# Nanobody variants against a Caldilineaceae nucleotidyltransferase

The target is a nucleotidyltransferase family protein from a Caldilineaceae bacterium.

Target sequence: MTEKVELEPILQTIRNVQPELRERYHADIVGLFGSIVRGDQTASSDIDILVDLGQDAGLFDLVELSIFMEELLKRKVDAVPADSLRSELRETVMASIHPL

Starting nanobody, numbered sequentially along the chain: DVQLVESGGGSVQAGGSLRLSCAASGKTFGVLAMGWFRQAPGKEREGVAAGDWDDGSTYYADSVKGRFTVSLDNAENTVYLQMNSLKPEDTALYYCAAWAIVSYTSGPGIARLYWGQGTQVTVSS

Structure prediction before any mutation:
Amino acid sequence: MTEKVELEPILQTIRNVQPELRERYHADIVGLFGSIVRGDQTASSDIDILVDLGQDAGLFDLVELSIFMEELLKRKVDAVPADSLRSELRETVMASIHPL
Amino acid sequence: DVQLVESGGGSVQAGGSLRLSCAASGKTFGVLAMGWFRQAPGKEREGVAAGDWDDGSTYYADSVKGRFTVSLDNAENTVYLQMNSLKPEDTALYYCAAWAIVSYTSGPGIARLYWGQGTQVTVSS
Repeated sequence: MTEKVELEPILQTIRNVQPELRERYHADIVGLFGSIVRGDQTASSDIDILVDLGQDAGLFDLVELSIFMEELLKRKVDAVPADSLRSELRETVMASIHPL
Repeated sequence: DVQLVESGGGSVQAGGSLRLSCAASGKTFGVLAMGWFRQAPGKEREGVAAGDWDDGSTYYADSVKGRFTVSLDNAENTVYLQMNSLKPEDTALYYCAAWAIVSYTSGPGIARLYWGQGTQVTVSS
């Protein structure tokens, strides 16, 4: 009855839409991080994605990408632009990231 | 965590004006951007207006350009939306959003997107 949320199906779904993400949002998904990568996610856990958005990306772009991903994955998505990572956090996030 | 407190919604006749405000409070290292989104019944949430905290750039949906003005108060971590020449199609639940970095006792957090609860705007013909 209850199924565990598996990382690989999520990754495949994202890989399938990368061309659309680049065309419509000028976005590349760098990878996933957080609970889904550690394997301690629940059905209600957010999916943390690290994204490369263009230098001129703003709040609209971030929100529209997040909404698109939430509809695709049927889960809440926290999209984090890679260039928003402070240097001290970057090592921690990149060490725990799962690439596509 | 960051809490967003919205105010200024209400009912107005077409052609009227309203001013929304939204303040970010809580333990934050900094706000990167704030803005307004809206959702009418049966529609998807859409962007209305937003501002970048760093350079003050503003962005608007085409449907509101010339009628709505977003403004930022960096000292108060507050975003405003002045809505003029309101039309019935502007009726929606208006959400404030902030992209912000939260301070934790164990170190700085990453930037995340925070949402308010929404404030209703109703424009009657």

Every structure and binding outcome here comes from prediction, not measurement.

## CDR1, CDR3 and the target's Leu59–Val63 patch

Problem: The starting design is the first template, the best design so far. Its Gly35 (CDR1) grazes the target's Leu59, and its Leu113 (CDR3) packs against Val63. What do G35N and L113V do?

Solution: The modelled interface deteriorates sharply, leaving no reliable pose. Asparagine may crowd a hydrophobic patch with a polar group, while valine shortens the reach toward the target's Val63.

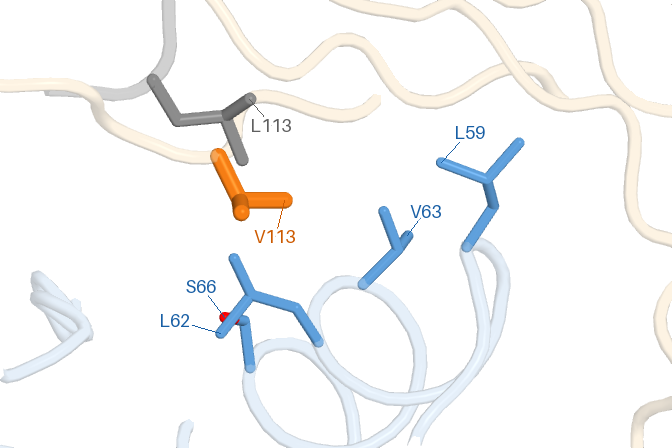
L113V beside target Leu59, Leu62, Val63 and Ser66, with the old side chain gray, the new one orange and target residues blue. Each close-up shows one of several predicted models, with close polar atoms joined by dashes; the description keeps to bonds found in a majority of the models.

Problem: The binder's Ala50 (CDR2) rests on the target's Leu59 and Phe60, Pro108 on Arg86, and Ile110 on Phe33 and Val80. What follows from G35E, A50I, P108Y and I110D?

Solution: No convincing pose forms, and the modelled interface deteriorates severely. Placing carboxylates at 35 and 110, against nonpolar surfaces, is probably costly.

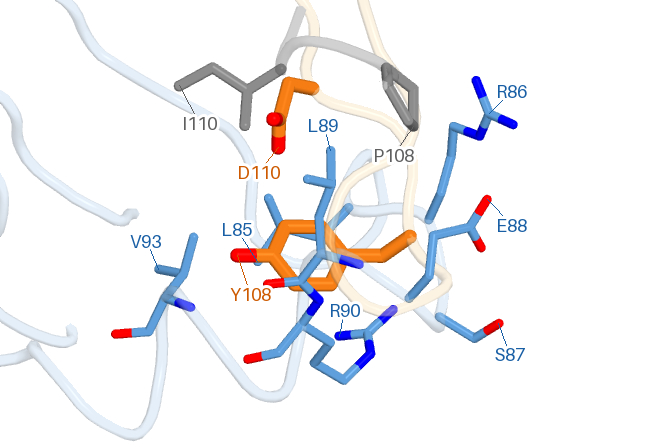
P108Y and I110D, laid onto the template's pose, near target Leu85, Arg86 and Leu89.

Problem: The binder's Phe29 (CDR1), like Pro108, lies against the target's Arg86. How does F29Y fare with P108Y and with I110S at the Phe33 and Val80 contact?

Solution: The modelled interface deteriorates greatly, with no dependable placement. Serine is uncharged but too small to replace isoleucine's packing, so position 110 may need nonpolar bulk.

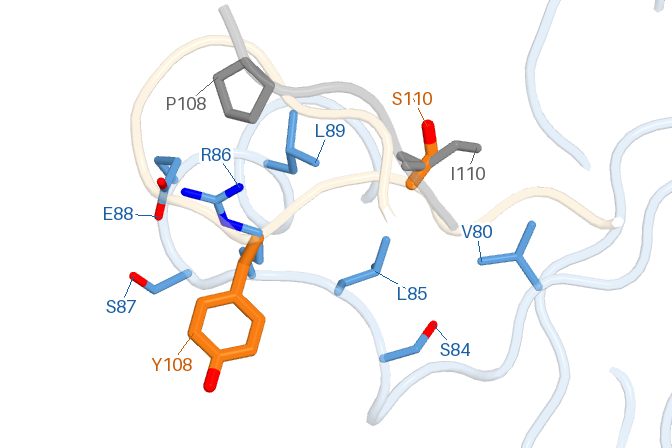
P108Y and I110S, laid onto the template's pose, near target Val80, Leu85 and Arg86.

Problem: The binder's Tyr59 brushes the target's Phe60, Ile101 brushes Arg86, Pro108 packs on Arg86, and Ala111 just reaches Val80 and Ser84. What about Y59W, I101D, P108I and A111F?

Solution: A steep deterioration leaves the modelled interface without a credible pose. Phenylalanine may not fit at 111, though any of these substitutions could contribute.

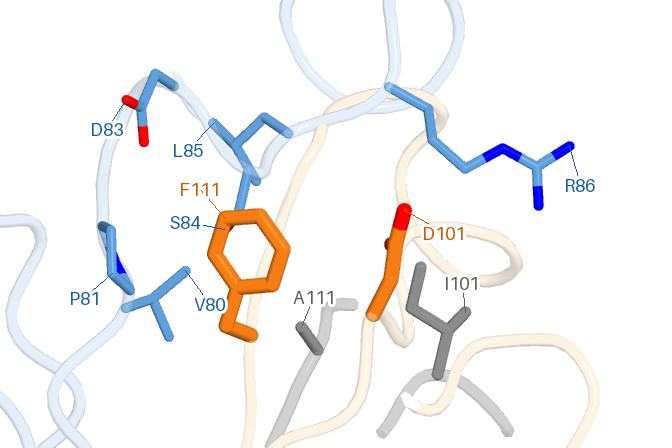
A111F and I101D, laid onto the template's pose, near target Val80, Ser84 and Arg86.

## The base of CDR3 and its CDR1 neighbors

Problem: The binder's Trp99 covers the target's Leu62, Pro81 and Ser84, while Gly30, Asp52 and Ser103 have no steady contacts. What comes of G30R, D52S, W99I and S103R?

Solution: The modelled interface deteriorates. Binder Arg103 forms a salt bridge with the target's Glu88, but Ile99 packs on Leu59 and Leu62, giving up Pro81 and Ser84. Binder Phe29 and Pro108 both leave Arg86, the proline moving to Leu89. The lost packing seems to outweigh the new charge pair.

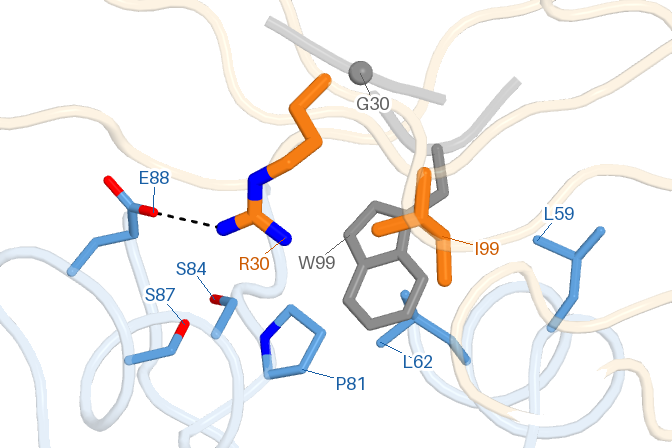
W99I and G30R, with target Leu59, Leu62, Pro81 and Ser84.

Problem: The binder's Ala33 lightly touches the target's Leu59, Tyr59 skims Phe60, and Ala111 skims Val80 and Ser84. What if A33S, Y59N and A111G accompany W99L at the Leu62, Pro81 and Ser84 contact?

Solution: The modelled interface improves greatly, and this variant becomes the template. Binder Leu99 keeps the target's Leu62 and Pro81, Asn59 packs on Phe60, and Ser33 still grazes Leu59. The binder's Gly111 backbone hydrogen-bonds to Ser84, and Gly109 pairs with the backbone of Arg86. Binder Tyr104 gains Phe33 and Val93, although Phe29 loses Arg86. Smaller residues at 99 and 111 may let CDR3 settle closer, but no substitution can be credited alone.

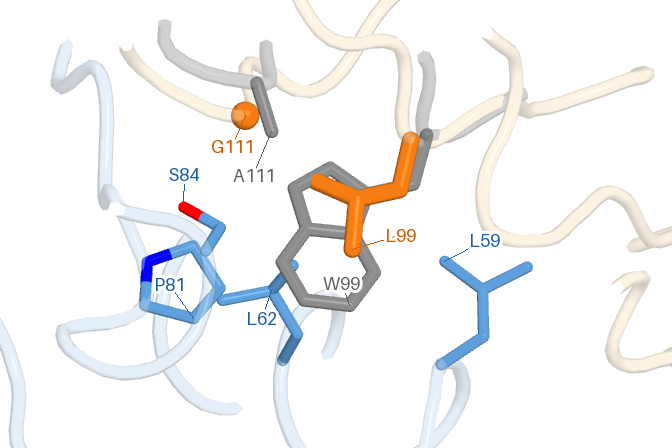
W99L and A111G, with target Leu59, Leu62, Pro81 and Ser84.

Problem: In this template, binder Leu32 meets the target's Ser84, Gly35 grazes Leu59, Leu99 covers Leu62 and Pro81, and Tyr104 packs on Phe33 and Val93 while hydrogen-bonding to Ser96. What do L32N, G35D, L99D and Y104V bring?

Solution: The modelled interface deteriorates drastically and has no reliable pose. The aspartates would face hydrophobic residues, and valine lacks tyrosine's reach and hydroxyl, all plausible costs.

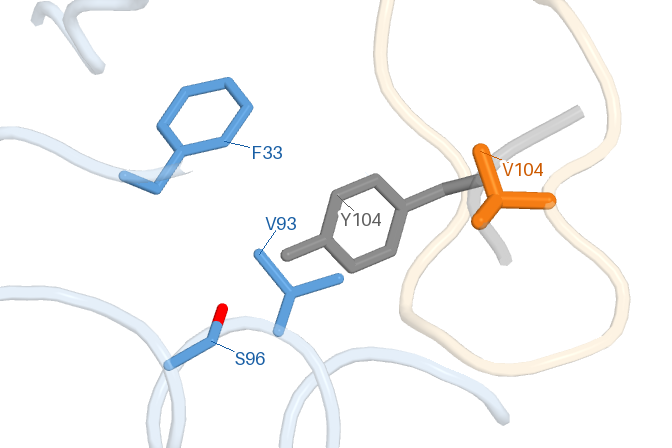
Y104V, laid onto the template's pose, near target Phe33, Val93 and Ser96.

Problem: The binder's Ser33 and Gly35 border the target's Leu59, Arg112 forms salt bridges with Asp48 and Asp78, and Leu113 contacts Val63. How do S33D, G35P, R112L and L113Y play out?

Solution: The pose becomes uncertain as the modelled interface deteriorates sharply. Leucine cannot pair with the target's aspartates, and proline may distort the binder's strand at 35.

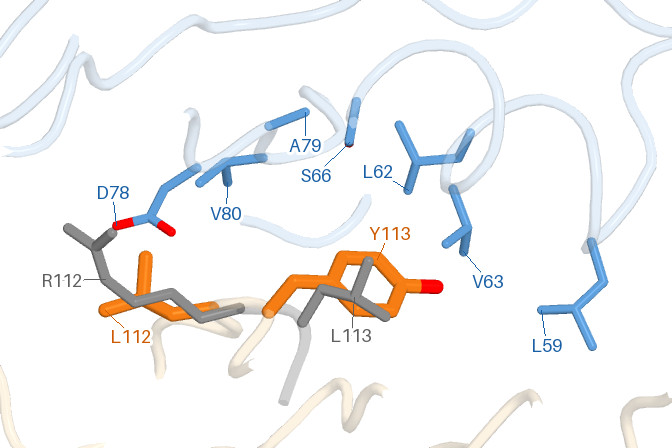
L113Y and R112L, with target Leu62, Val63, Asp78 and Val80.

Problem: Binder Leu32 packs on the target's Ser84, while Ser33 and Ala97 only skim Leu59. What is the effect of L32V, S33P and A97G?

Solution: The modelled interface deteriorates markedly. Binder Pro33 packs on the target's Leu59 and Leu113 gains Leu62, but Val32 has no steady contact. Binder Tyr104 also loses Val93, and Gly109 its backbone bond with Arg86. Changes beneath CDR3 may have shifted the loop.

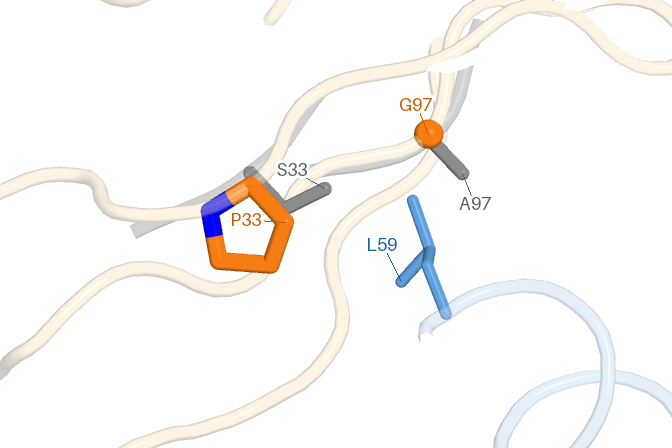
S33P and A97G beside target Leu59.

## CDR2 and the target's Ser84–Leu89 stretch

Problem: Binder Asp52 has no steady partner, Pro108 now barely reaches the target's Arg86 and Leu89, and Ile110 sits against Phe33, Val80 and Leu85. What happens with D52Y, P108G and I110M?

Solution: The modelled interface improves, making this the template. Binder Tyr52 packs on the target's Gly58 and Leu59 and hydrogen-bonds to the Leu59 backbone. Binder Met110 keeps isoleucine's partners and adds Leu89, which Tyr104 also reaches. Binder Gly108 grazes Glu88 and Leu89, and Asn59 loosens from Phe60. The added ring and the flexible methionine probably fill space at opposite ends of the site.

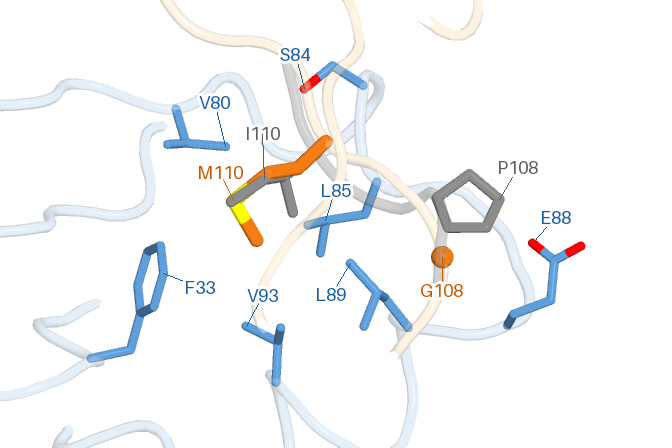
I110M and P108G, with target Phe33, Val80, Leu85 and Leu89.

Problem: Binder Tyr104 and Met110 now share the target's Phe33 and Leu89, Gly35 borders Leu59, and Arg112 pairs with Asp48 and Asp78. Where do G35D, Y104L, M110F and R112N lead?

Solution: The modelled interface deteriorates severely, and no trustworthy pose remains. The charge at 35 and the removal of Arg112 are both suspects, so binder Phe110 cannot be judged separately.

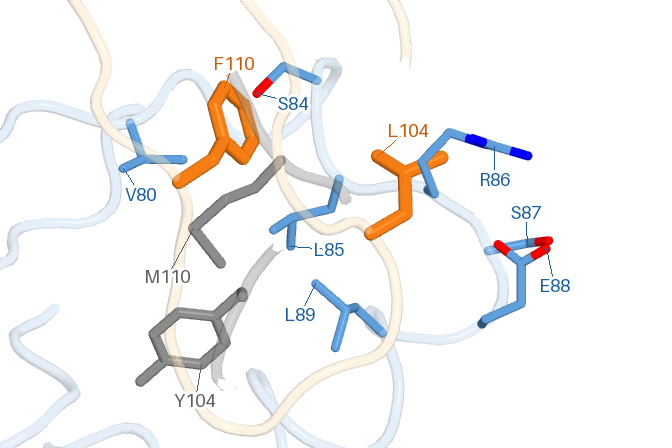
M110F and Y104L, laid onto the template's pose, near target Val80, Leu85 and Leu89.

Problem: Binder Asn59 skims the target's Phe60, and Gly109 bonds to Arg86 backbone to backbone. What do N59V and G109V change?

Solution: The modelled interface deteriorates by a wide margin. Binder Val59 packs on the target's Phe60 and Trp115 gains Ile67. Binder Val109 packs on Arg86 but lacks the backbone bond, and Ile101 loses its packing there. A branched side chain may disfavor the conformation that glycine adopts.

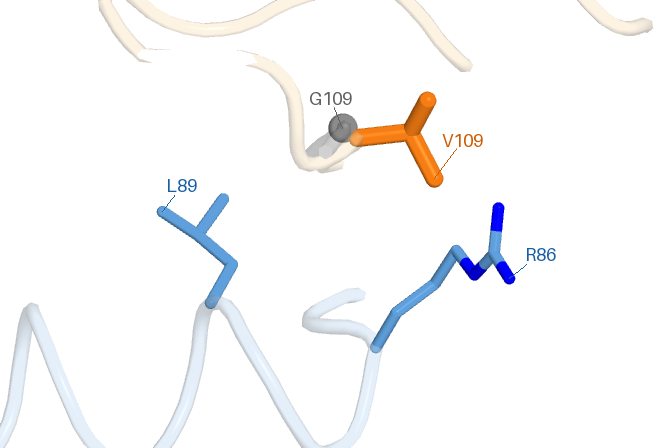
G109V beside target Arg86 and Leu89.

Problem: Neither Gly30 in the binder's CDR1 nor Ser103 in CDR3 steadily touches the target. What results from G30R and S103F?

Solution: The modelled interface improves, and both substitutions enter the template. Binder Phe103 packs on the target's Arg86 and the Gly108 backbone hydrogen-bonds to Glu88, while Tyr104 leaves Phe33. Aromatic rings pair well with arginine, making Phe103 the likelier contributor. Binder Arg30 puts a like charge near Arg86, which does not explain a gain.

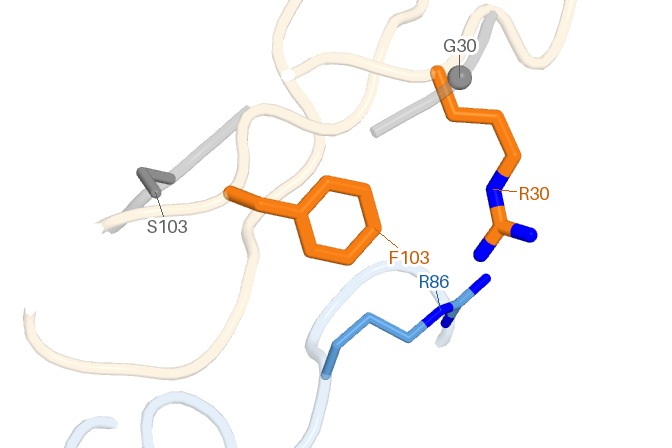
S103F and G30R beside target Arg86, with the old binder laid onto the new pose.

Problem: Binder Arg30 lies near the target's Arg86, and Ile101 packs against it. How do R30W and I101Y fare?

Solution: The modelled interface deteriorates sharply, even though the like-charge pairing disappears. Binder Trp30 finds no steady partner, and Tyr101 packs on the target's Arg86 while Phe103 loses it. The two rings may compete for the same space.

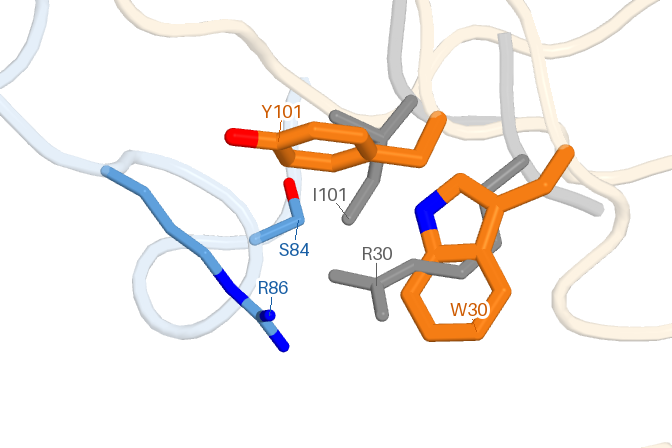
I101Y and R30W, with target Ser84 and Arg86.

## The CDR3 glycines and nearby side chains

Problem: Binder Asn59 grazes the target's Phe60, the Gly108 backbone bonds to Glu88, and Arg112 bridges Asp48 and Asp78. What do N59S, G108T and R112K do?

Solution: The modelled interface deteriorates. Binder Lys112 packs on the target's Val80 without the salt bridges, and Thr108 loses the Glu88 bond. Binder Tyr104 and Met110 release Leu89, and Ile101 releases Arg86. Charge alone seems insufficient at 112, where arginine's broad guanidinium group can span both carboxylates.

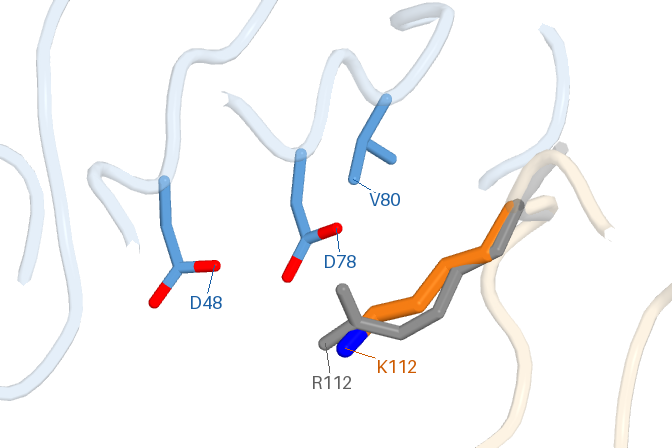
R112K, with target Asp48, Asp78 and Val80.

Problem: Binder Ile101 and Phe103 flank the target's Arg86, while the Gly109 and Gly111 backbones bond to Arg86 and Ser84. What follows from I101D, F103W, G109S and G111W?

Solution: The modelled interface deteriorates greatly. Both backbone bonds survive, but binder Asp101 and Trp103 make no steady contact. Binder Trp111 packs on the target's Pro81 and Ser84, apparently displacing Leu99 from Pro81. Uncovering Arg86 is probably costly, and the aspartate forms no compensating salt bridge.

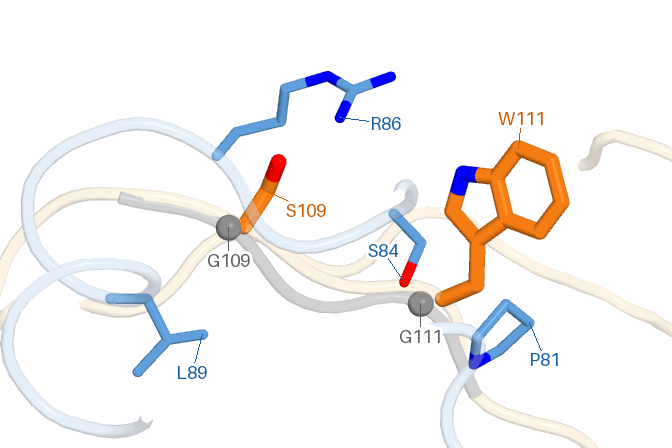
G111W and G109S, with target Pro81, Ser84 and Arg86.

Problem: Binder Gly35 grazes the target's Leu59, Tyr52 holds Gly58 and Leu59, Gly107 skims Glu88 and Leu89, and Leu113 covers Leu62 and Val63. What about G35A, Y52W, G107N and L113K?

Solution: A large deterioration of the modelled interface follows. Binder Ala35 packs on the target's Leu59 and Phe60, but Phe37 loses Leu59 and Trp52 keeps only Gly58. Binder Lys113 turns toward Ser66 and the Val77 backbone, and Gly108 loses its Glu88 bond. Even a methyl at 35 may disturb the fit, and lysine is a poor match for the hydrophobic patch.

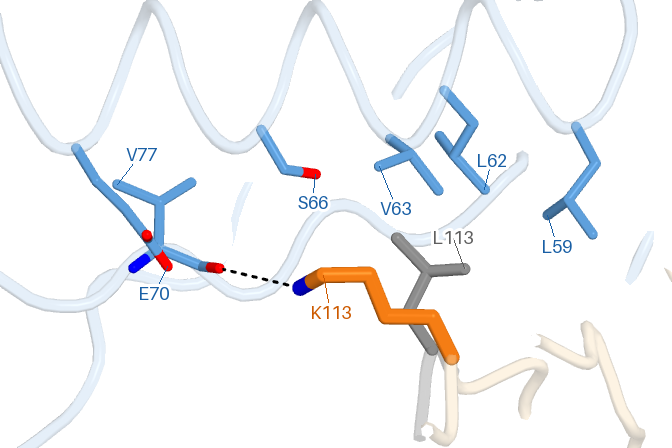
L113K, with target Leu62, Val63, Ser66 and Val77.

Problem: Binder Leu32 and Ala97 lightly touch the target's Ser84 and Leu59 respectively, while the Gly108 and Gly109 backbones bond to Glu88 and Arg86. What comes of L32I, A97D, G108A and G109S?

Solution: The modelled interface deteriorates steeply. Binder Ser109 retains its bond, but Ala108 trades the target's Glu88 for Leu89, and both Ile101 and Phe103 leave Arg86. Binder Ile32 loses contact, and Asp97 meets the nonpolar Val63. A stiffer loop and a poorly solvated charge could both contribute.

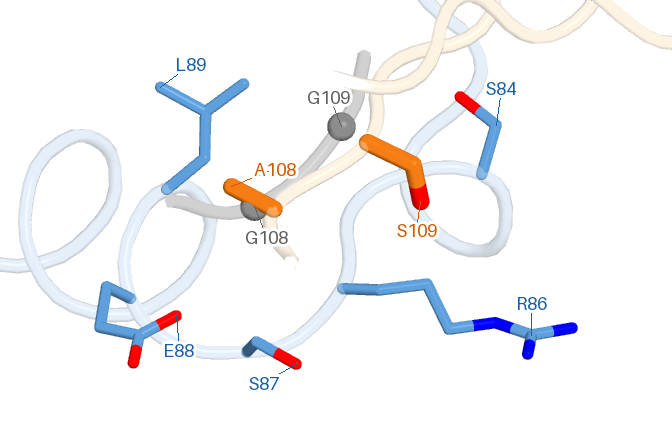
G109S and G108A, with target Arg86, Glu88 and Leu89.

Problem: Binder Met34 just reaches the target's Leu59, and Gly109 pairs with the Arg86 backbone. What is the effect of M34V and G109Q?

Solution: The modelled interface deteriorates. Binder Val34 still grazes the target's Leu59, and Gln109 keeps the backbone bond while packing on Arg86. However, binder Ile101 loses Arg86, Arg30 is no longer near it, and Gly108 loses its Glu88 bond. A side chain at 109 seems to unsettle neighboring contacts.

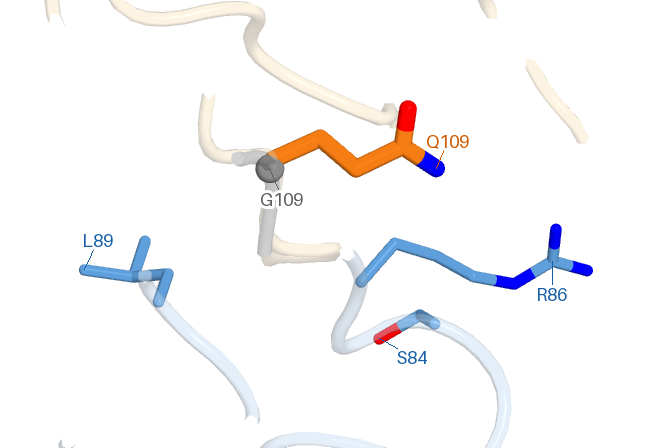
G109Q, with target Ser84, Arg86 and Leu89.

## What the target wants from a binder

The best design carries G30R, A33S, D52Y, Y59N, W99L, S103F, P108G, I110M and A111G. Its modelled interface is confidently placed and greatly improved over the start.

Final sequence: DVQLVESGGGSVQAGGSLRLSCAASGKTFRVLSMGWFRQAPGKEREGVAAGYWDDGSTNYADSVKGRFTVSLDNAENTVYLQMNSLKPEDTALYYCAALAIVFYTSGGGMGRLYWGQGTQVTVSS

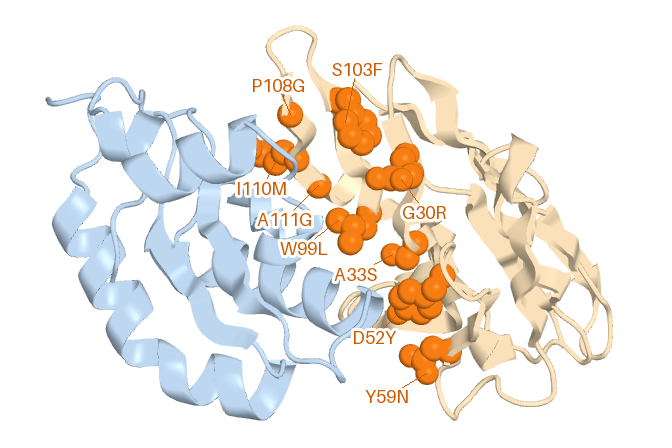
The final complex, with the target pale blue, the binder pale orange and side chains that differ from the start as orange spheres.

Because substitutions always come in groups, preferences at individual positions are inferences. The predictions favor nonpolar cover for the target's Leu59, Phe60, Leu62 and Val63, supplied by binder Phe37, Ala50, Leu99, Leu113 and Trp115. Binder Tyr52 adds packing and a hydrogen bond at the edge of this patch.

Along CDR3, they favor flexible, hydrophobic Met110 against the target's Phe33, Val80, Leu85 and Leu89, with binder Tyr104 also on Leu89. Binder Ile101 and Phe103 pack around the target's Arg86, and Arg112 pairs with Asp48 and Asp78. Glycines at binder positions 108, 109 and 111 present their backbones to the target's Glu88, Arg86 and Ser84.

The predictions disfavor side chains at those glycines or at binder Gly35, charges against the hydrophobic surfaces, and replacing Arg112, even with lysine. They also weigh against gaining a contact by displacing established ones, especially around the target's Arg86.